The target is the molybdopterin synthase sulfur carrier subunit from Actinomycetota, or possibly one domain of it: MSEVRVRLFAAARETAGRAHDTVDPAQAATVEEACAVLRARYGPGFAAVLDASRVWVNGDEPEAGGATPLGPGDELAVLPPVSGGAGPSR

The starting design is a 66-residue minibinder: NSVFLSKEEIEILFKIYEDFKSGDAKAFAKRLKKNAGLYKKNLKEIKKLFEDDEEFFYYVKAEILQ

A model of the two together, with the target as the first chain:
């Protein structure tokens, strides 16, 4: 399987309940599509965290933002603001 | 002088790390940006100091190492 690897940090890890995930690039050909898959997977608490987060591709800010293409072997990183472990349940 | 870190420079690096671990995003970003040259010039040495904290280095990259 050729997948996009996903790294979830800080509040994204907490709201998703895991630090690592994958998305299928056939289902998520761009950053914004991958984010939509992750929102559906983890629900509104995660979605709020994701909306406040930086999202990186392969260790760099994506040039085309949400429209940035993703393919097999790419890595998507979700980097929420450095605010500690406060959960989205508030 | 990428291979030489003074006591003061090492203290600054650990203060930035402490800001990160405590969740003080404003202090982390401000102190890291003020010292971006230190990180960029000495990246290998600094990675050795904090190499086991992969999350820290993702946030350092996000702020200054792109």
């Amino acid at each position: 399987m050729s997948e996009v690897r996903v790294r979830l940090f800080a509040a994204a890890r907490e709201t998703a309940g895991r630090a690592h995930d994958t998305v299928d690039p056939a289902q998520a050909a761009t950053v914004e599509e991958a984010c939509a898959v992750l929102r559906a997977r983890y629900g509104p608490g995660f979605a709020a965290v994701l909306d406040a987060s930086r999202v990186w591709v392969n260790g760099d800010e994506p040039e085309a933002g949400g429209a940035t293409p993703l393919g097999p072997g790419d890595e998507l990183a979700v980097l929420p603001p450095v605010s500690g472990g406060a959960g989205p349940s508030r | 002088n990428s291979v030489f870190l003074s006591k003061e420079e090492i203290e600054i690096l650990f203060k930035i790390y402490e800001d990160f671990k405590s969740g003080d995003a404003k202090a982390f970003a401000k102190r890291l940006k003020k010292n971006a040259g230190l990180y960029k010039k000495n990246l290998k040495e600094i990675k050795k100091l904090f190499e086991d904290d992969e999350e820290f280095f993702y946030y350092v990259k996000a702020e200054i190492l792109q």

The site spans the target's strands, where hydrophobic Phe9, Trp56, Ala77 and Leu79 lie alongside charged Arg7, Arg54 and Glu75. A helix contributes Arg13, and loops supply Ala10, Gly59, Asp60 and a tail running from Pro80 to Arg90. None of these binders has been made or tested; all structures and outcomes are computed. Each step mutates the binder and is compared with the baseline, the best design so far.

The first step, Leu49Lys + Tyr58Glu + Gln66Asn, ranks worse than the start. The mutations lie in helix 2, helix 3 and the terminal loop. Neither design can be placed reliably on the target, so contacts offer no explanation.

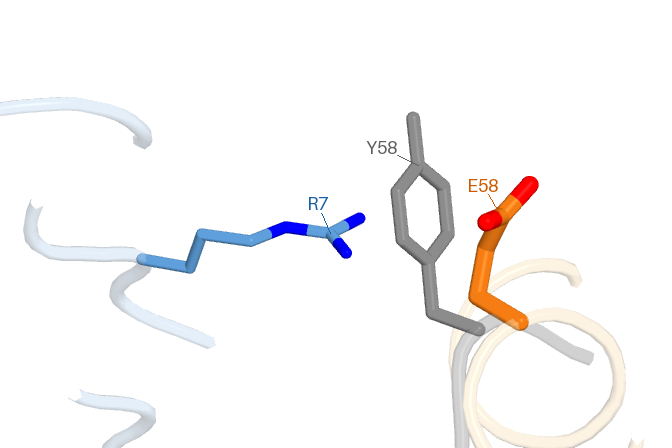
Tyr58Glu near target Arg7, with the old binder overlaid on the new pose, the old side chain gray, the new one orange and target residues blue. Dashes in these pictures mark polar contacts in a single prediction; the text follows the consensus of the predictions, so the two can differ.

Ala25Val + Glu55Val, also made from the start, is predicted to impair binding. Valine is a poor helix former, a possible cost in helices 2 and 3, but the binding mode remains uncertain. The start stays the baseline.

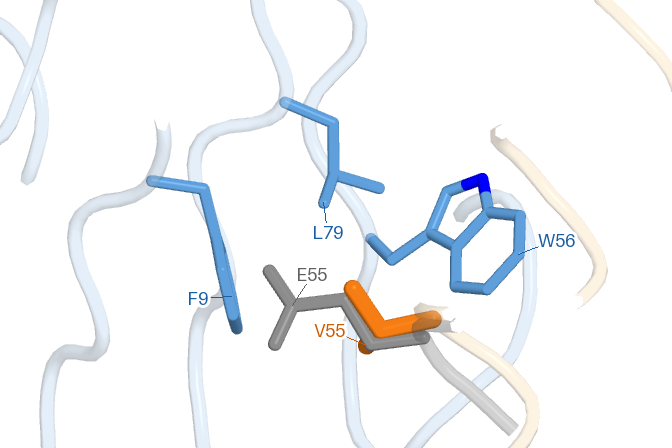
Glu55Val with target Phe9, Trp56 and Leu79, the old binder overlaid on the new pose.

Val3Ala + Ala25Phe + Ala29Lys is predicted to improve binding, and a well-defined pose emerges. In binder helix 2, Phe25 rests against target Val82 and Ser83, while Lys29 lies along Val82 and hydrogen-bonds to its backbone. Ala3, in the binder's opening loop, makes no lasting contact. The larger side chains plausibly catch the target's tail, though their effects cannot be separated. All three mutations carry forward.

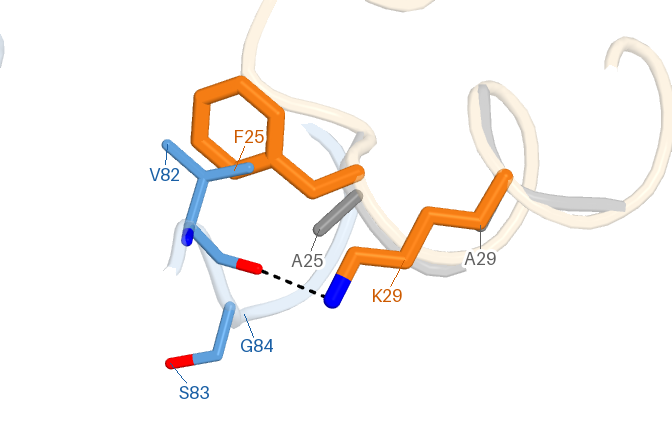
Ala25Phe + Ala29Lys with target Val82, Ser83 and Gly84, the old binder overlaid on the new pose.

With Glu18Asp + Phe25Ala + Ala62Leu, predicted binding is weaker. Position 18 in helix 1 stays off the interface, position 25 keeps its neighbors, and position 62 in helix 3 still meets target Arg54 and Trp56. Binder Gln66 gains contact with Arg54, but binder Lys29 and Tyr58 stop packing against target Val82 and Gly59, respectively. The altered side-chain sizes may disturb the surrounding fit.

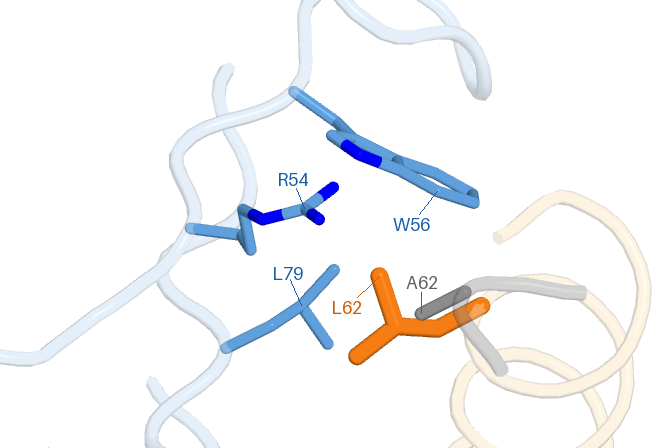
Ala62Leu with target Arg54, Trp56 and Leu79.

Phe25Asn + Tyr58Glu + Leu65Arg ranks far worse, and the pose becomes uncertain. In the baseline, Tyr58 of helix 3 sits among target Phe9, Trp56, Gly59, Ala77 and Leu79 and hydrogen-bonds to target Glu75. Glutamate would put a charge on that greasy patch, beside another acid. Asn25 also removes a ring from the interface, while Leu65 in helix 3 has no regular contact to lose.

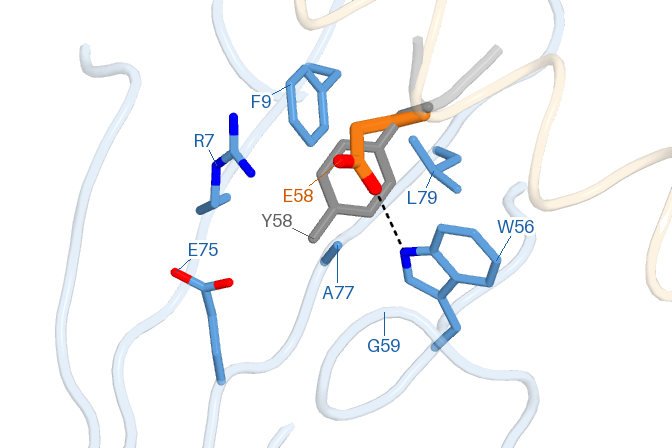
Tyr58Glu with target Phe9, Trp56, Glu75 and Leu79.

Phe25Ala + Glu54Thr + Tyr58Leu is expected to reduce affinity. It removes both aromatic rings and the charge through which binder Glu54, in helix 3, pairs with target Arg7. No reliable pose remains, and any of these losses could contribute.

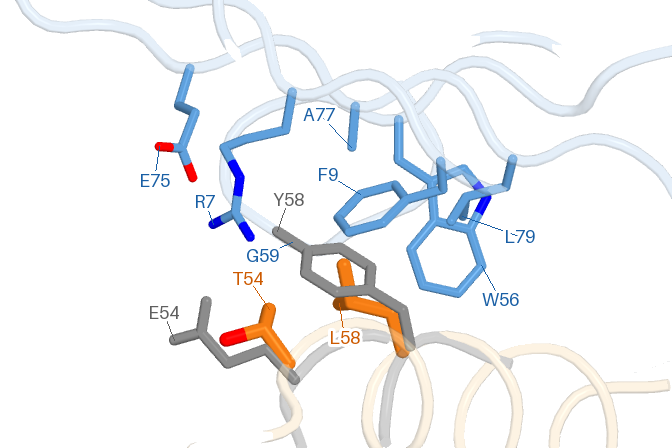
Tyr58Leu + Glu54Thr with target Arg7, Phe9, Trp56 and Glu75.

Asp24Gln + Glu55Met + Tyr58Glu is much less likely to bind, by the model. Binder Asp24 is a loop residue outside the interface, but Glu55 lies against target Phe9, hydrogen-bonds to the Ala10 backbone and forms a salt bridge with Arg13. Methionine cannot replace that charge pair. This loss, together with an acid at 58, probably explains why the pose is no longer defined.

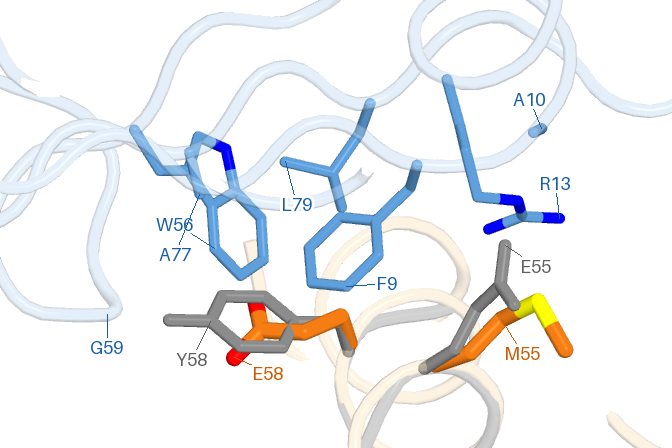
Tyr58Glu + Glu55Met with target Phe9, Ala10, Arg13 and Trp56, the variant overlaid on the earlier pose.

Asn1Ser + Lys26Glu ranks better and becomes the baseline. Lys26 in helix 2 only grazes target Gly84, and neither its replacement nor the N-terminal residue holds a consistent contact. The contacts leave this gain unexplained.

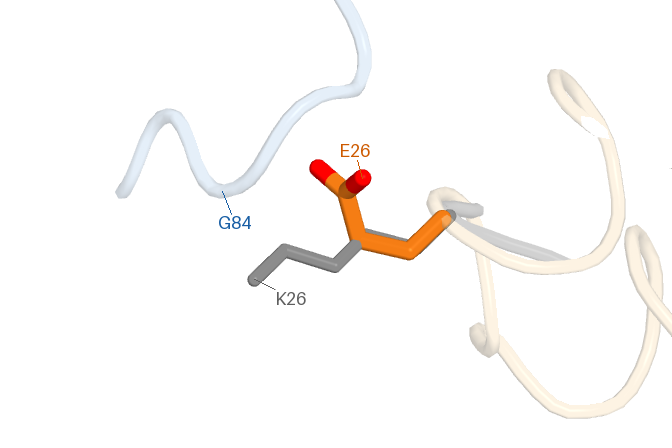
Lys26Glu with target Gly84.

Predicted binding is stronger with Ser2Pro + Tyr17Arg + Glu51Pro, so these mutations are kept. None of these positions engages the target before or after. Position 17 is in helix 1, and the prolines enter loops, which they might stiffen. In this baseline, binder Glu26 shares a backbone-to-backbone hydrogen bond with target Gly84.

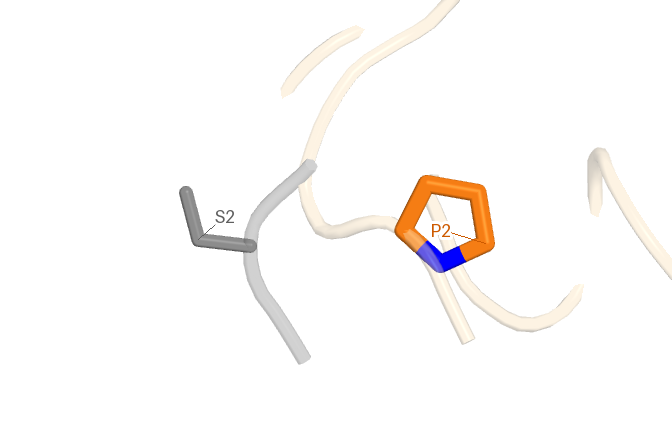
Ser2Pro, the old binder overlaid on the new pose, with no target residue near enough to draw.

Glu18Lys + Glu26Ser + Tyr58Met is predicted to impair binding severely. Binder Met58 still reaches target Phe9, Trp56 and Leu79, but gives up Gly59, Ala77 and the hydrogen bond to Glu75. Binder positions 25 and 26 also lose their backbone bonds to target Gly84, while Lys18 stays clear. A flexible hydrophobic chain seems an incomplete substitute for tyrosine, although the looser hold on the tail may matter too.

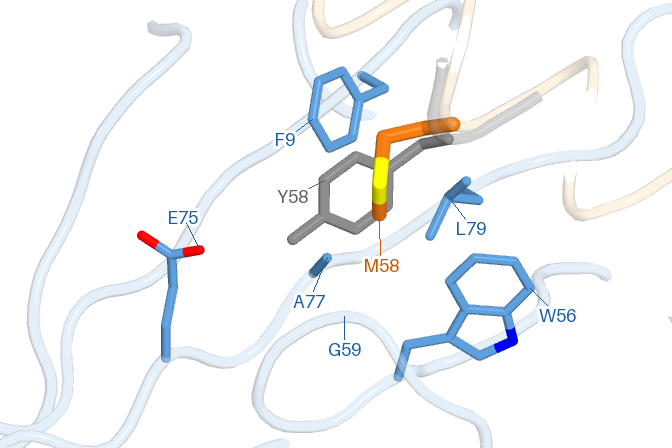
Tyr58Met with target Phe9, Trp56, Glu75 and Leu79.

Ile12Asp + Glu54Thr + Phe57Tyr is expected to enhance affinity and carries forward. Binder position 54 trades its salt bridge with target Arg7 for simple packing, so that charge pair appears dispensable. Positions 12 in helix 1 and 57 in helix 3 have no persistent target contact, and the source of the gain is unclear. Glu54Thr also appears in an earlier rejected step, a reminder that a group's outcome need not apply to each member.

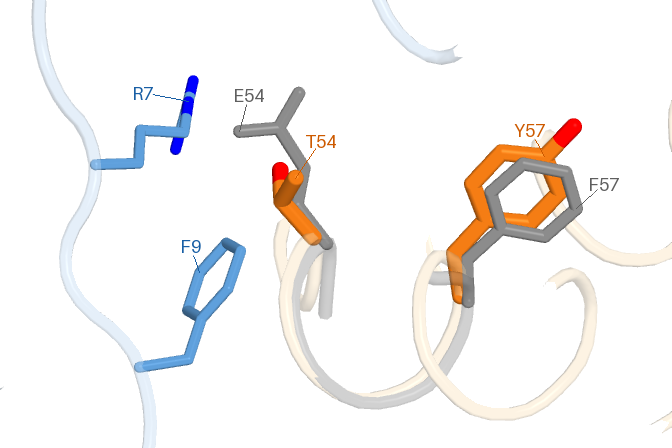
Glu54Thr + Phe57Tyr with target Arg7 and Phe9.

Lys21Trp + Phe25Ile + Tyr59Ile ranks much worse. Tyr59 in binder helix 3 spans target Phe9, Leu79, Pro80 and Val82 and hydrogen-bonds to the Pro80 backbone. The shorter isoleucine keeps only Val82, and neighboring binder Tyr58 loses target Trp56. Binder Ile25 retains its partners and Trp21 in helix 1 gains target Pro88, which makes position 59 the likeliest cause.

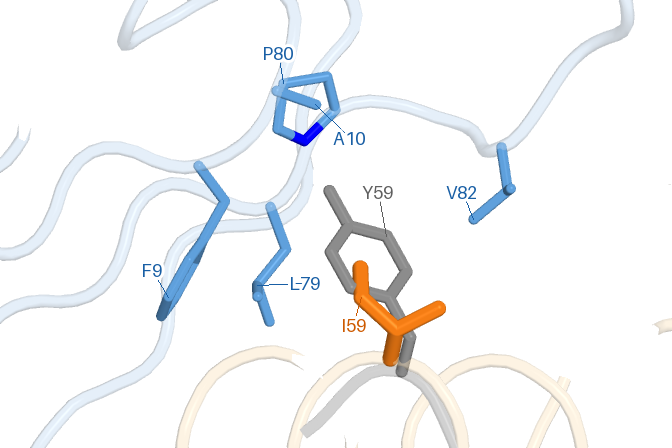
Tyr59Ile with target Phe9, Leu79, Pro80 and Val82.

After Thr54Asn + Lys61His + Ala62Gly, all in helix 3, predicted binding is far weaker. Binder Lys61 lies across target Trp56, hydrogen-bonds to the Gly59 backbone and pairs with Asp60. Histidine, shorter and mostly neutral, keeps only Trp56. Binder Gly62 exchanges packing against target Arg54 and Trp56 for a backbone hydrogen bond to Arg54, and may loosen the helix. Asn54 still meets target Arg7.

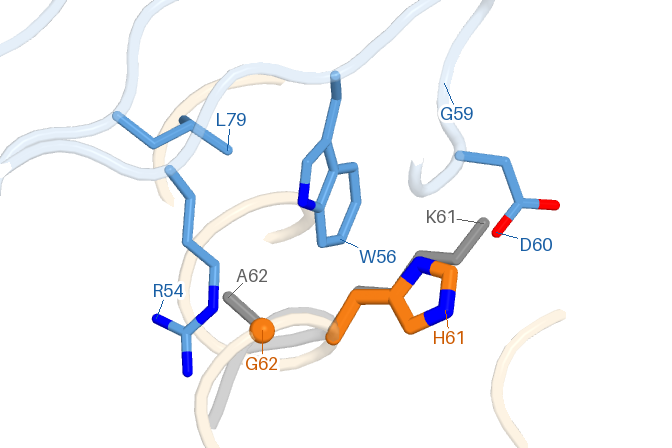
Lys61His + Ala62Gly with target Arg54, Trp56, Gly59 and Asp60.

Lys21Asp + Phe25Ile + Tyr58Phe is expected to reduce affinity sharply. Binder Phe58 preserves the ring's packing but lacks the hydroxyl that bonds to target Glu75, suggesting that this bond matters. The comparison is not clean, however: binder Asp21 now brushes target Arg90, and Ile25 replaces a ring while extending its contact to target Gly84.

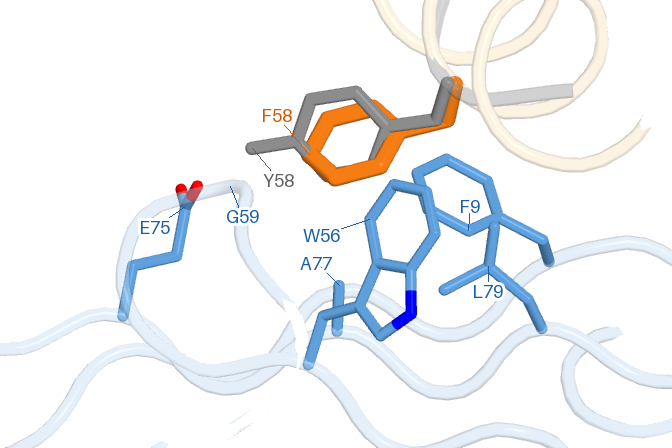
Tyr58Phe with target Phe9, Trp56, Glu75 and Leu79.

Phe25Ala + Leu38Ala + Tyr58Leu is less likely to bind, by the model. Like methionine, leucine at 58 misses target Gly59, Ala77 and Glu75, and binder Glu55 loses its bond to target Ala10. In binder helix 2, Ala25 keeps its partners and position 38 stays outside the interface. A new contact between binder Phe28 and target Val82 apparently does not compensate.

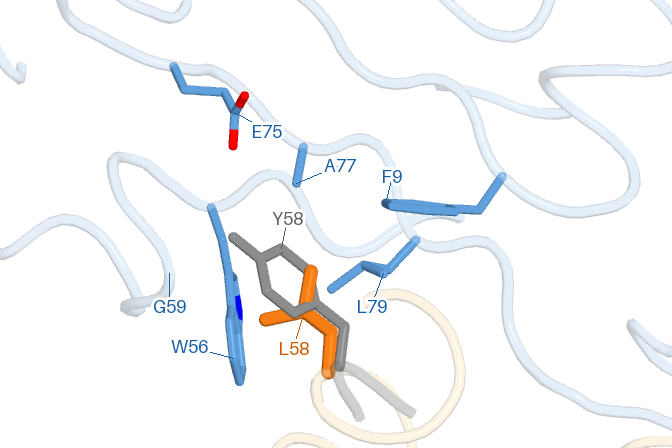
Tyr58Leu with target Phe9, Trp56, Glu75 and Leu79.

Lys29Val + Glu55Ile + Ala62Leu is predicted to impair binding greatly. Binder Val29 lets go of target Val82, and Ile55 keeps target Phe9 but loses the polar links to Ala10 and Arg13. Leu62 retains its neighbors, yet binder Tyr58 and Tyr59 lose target Trp56 and Phe9, respectively. New packing on target Gly87 and Pro88 seems a poor exchange for these central interactions.

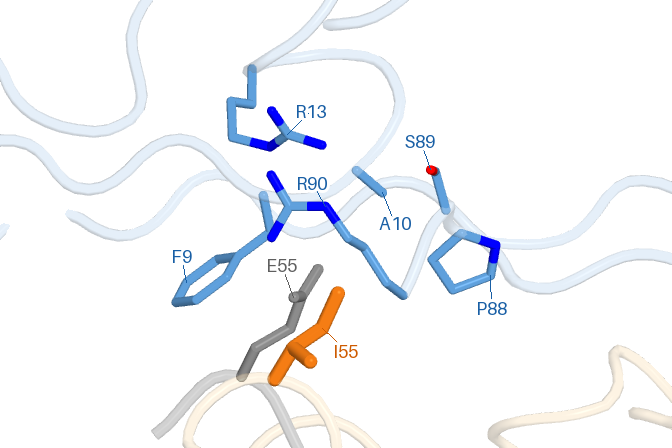
Glu55Ile with target Phe9, Ala10, Arg13 and Pro88.

Glu26Leu + Lys29Glu + Glu55Val ranks far worse, and the pose shifts. Binder positions 26 and 29 now merely skim the tail, without their hydrogen bonds to target Gly84 and Val82, and Val55 retains only target Phe9. Unlike lysine, a glutamate side chain cannot donate a hydrogen bond to a backbone carbonyl. The lost polar links probably help position the binder.

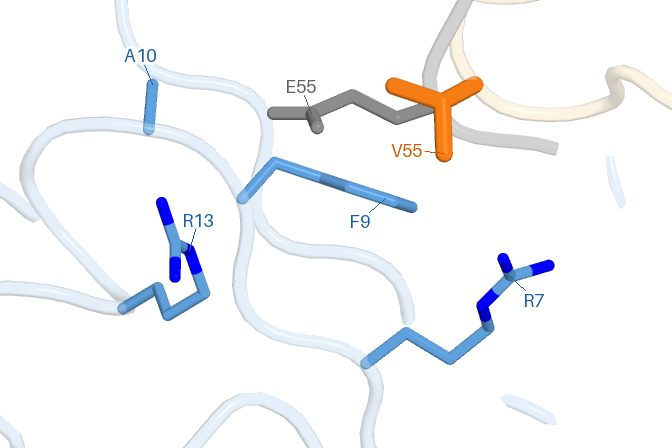
Glu55Val with target Arg7, Phe9, Ala10 and Arg13.

With Glu26Tyr + Glu55Thr + Lys61Gln, predicted binding is much weaker, and no dependable pose is found. Neutral residues at binder positions 55 and 61 cannot form the baseline's salt bridges to target Arg13 and Asp60. That is a plausible cause, though the bulky tyrosine at 26 could also disturb the bond to target Gly84.

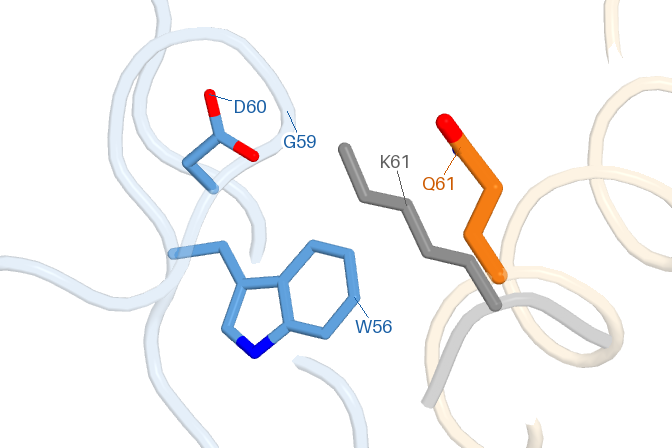
Lys61Gln with target Trp56, Gly59 and Asp60.

Phe20Tyr + Ser22Lys + Tyr57Phe leaves predicted binding about the same, and the baseline stands. In helix 1, position 20 gains a glancing contact with target Val82, and position 22 loses one with target Arg90. Position 57 remains off the interface. Binder Glu55 loses its bond to target Ala10, hinting that this bond alone is not decisive.

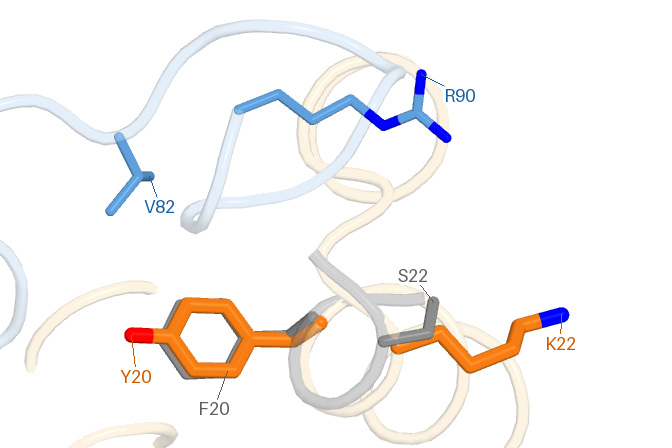
Ser22Lys + Phe20Tyr with target Val82 and Arg90.

The best design overall carries Asn1Ser + Ser2Pro + Val3Ala + Ile12Asp + Tyr17Arg + Ala25Phe + Lys26Glu + Ala29Lys + Glu51Pro + Glu54Thr + Phe57Tyr. It ranks far better than the start, and its interface is predicted with confidence.

Its sequence is: SPAFLSKEEIEDLFKIREDFKSGDFEAFKKRLKKNAGLYKKNLKEIKKLFPDDTEFYYYVKAEILQ

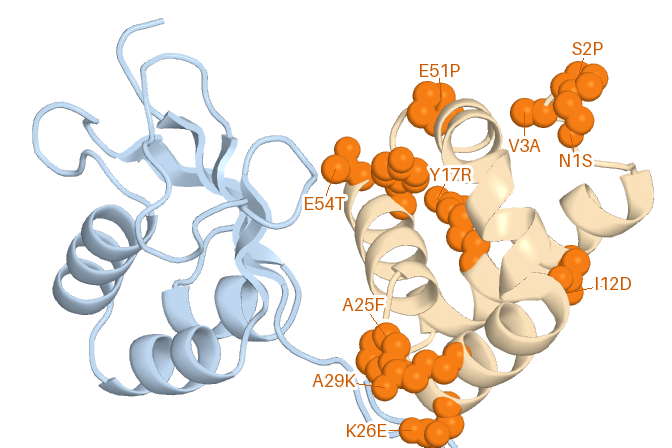
The final complex, with the target pale blue, the binder pale orange and side chains that differ from the start as orange spheres.

The predictions favor a binder whose helix 3 covers the target's hydrophobic strands with rings that also make hydrogen bonds: Tyr58 reaching target Glu75, and Tyr59 reaching the backbone of target Pro80. Around these, they favor glutamate at 55 for target Arg13, lysine at 61 for target Trp56 and Asp60, and a small alanine at 62, while threonine suffices at 54. In helix 2, the preferred arrangement holds the target's Val82 to Gly84 stretch with phenylalanine at 25, the backbone at 26 and lysine at 29.

The predictions disfavor acidic or aliphatic replacements at 58, removal of its hydroxyl, loss of the rings at 25 and 59, loss of the charges at 29, 55 and 61, and leucine or glycine at 62. Because every step combines mutations, each of these preferences is an inference from the modelled contacts and the pattern across steps.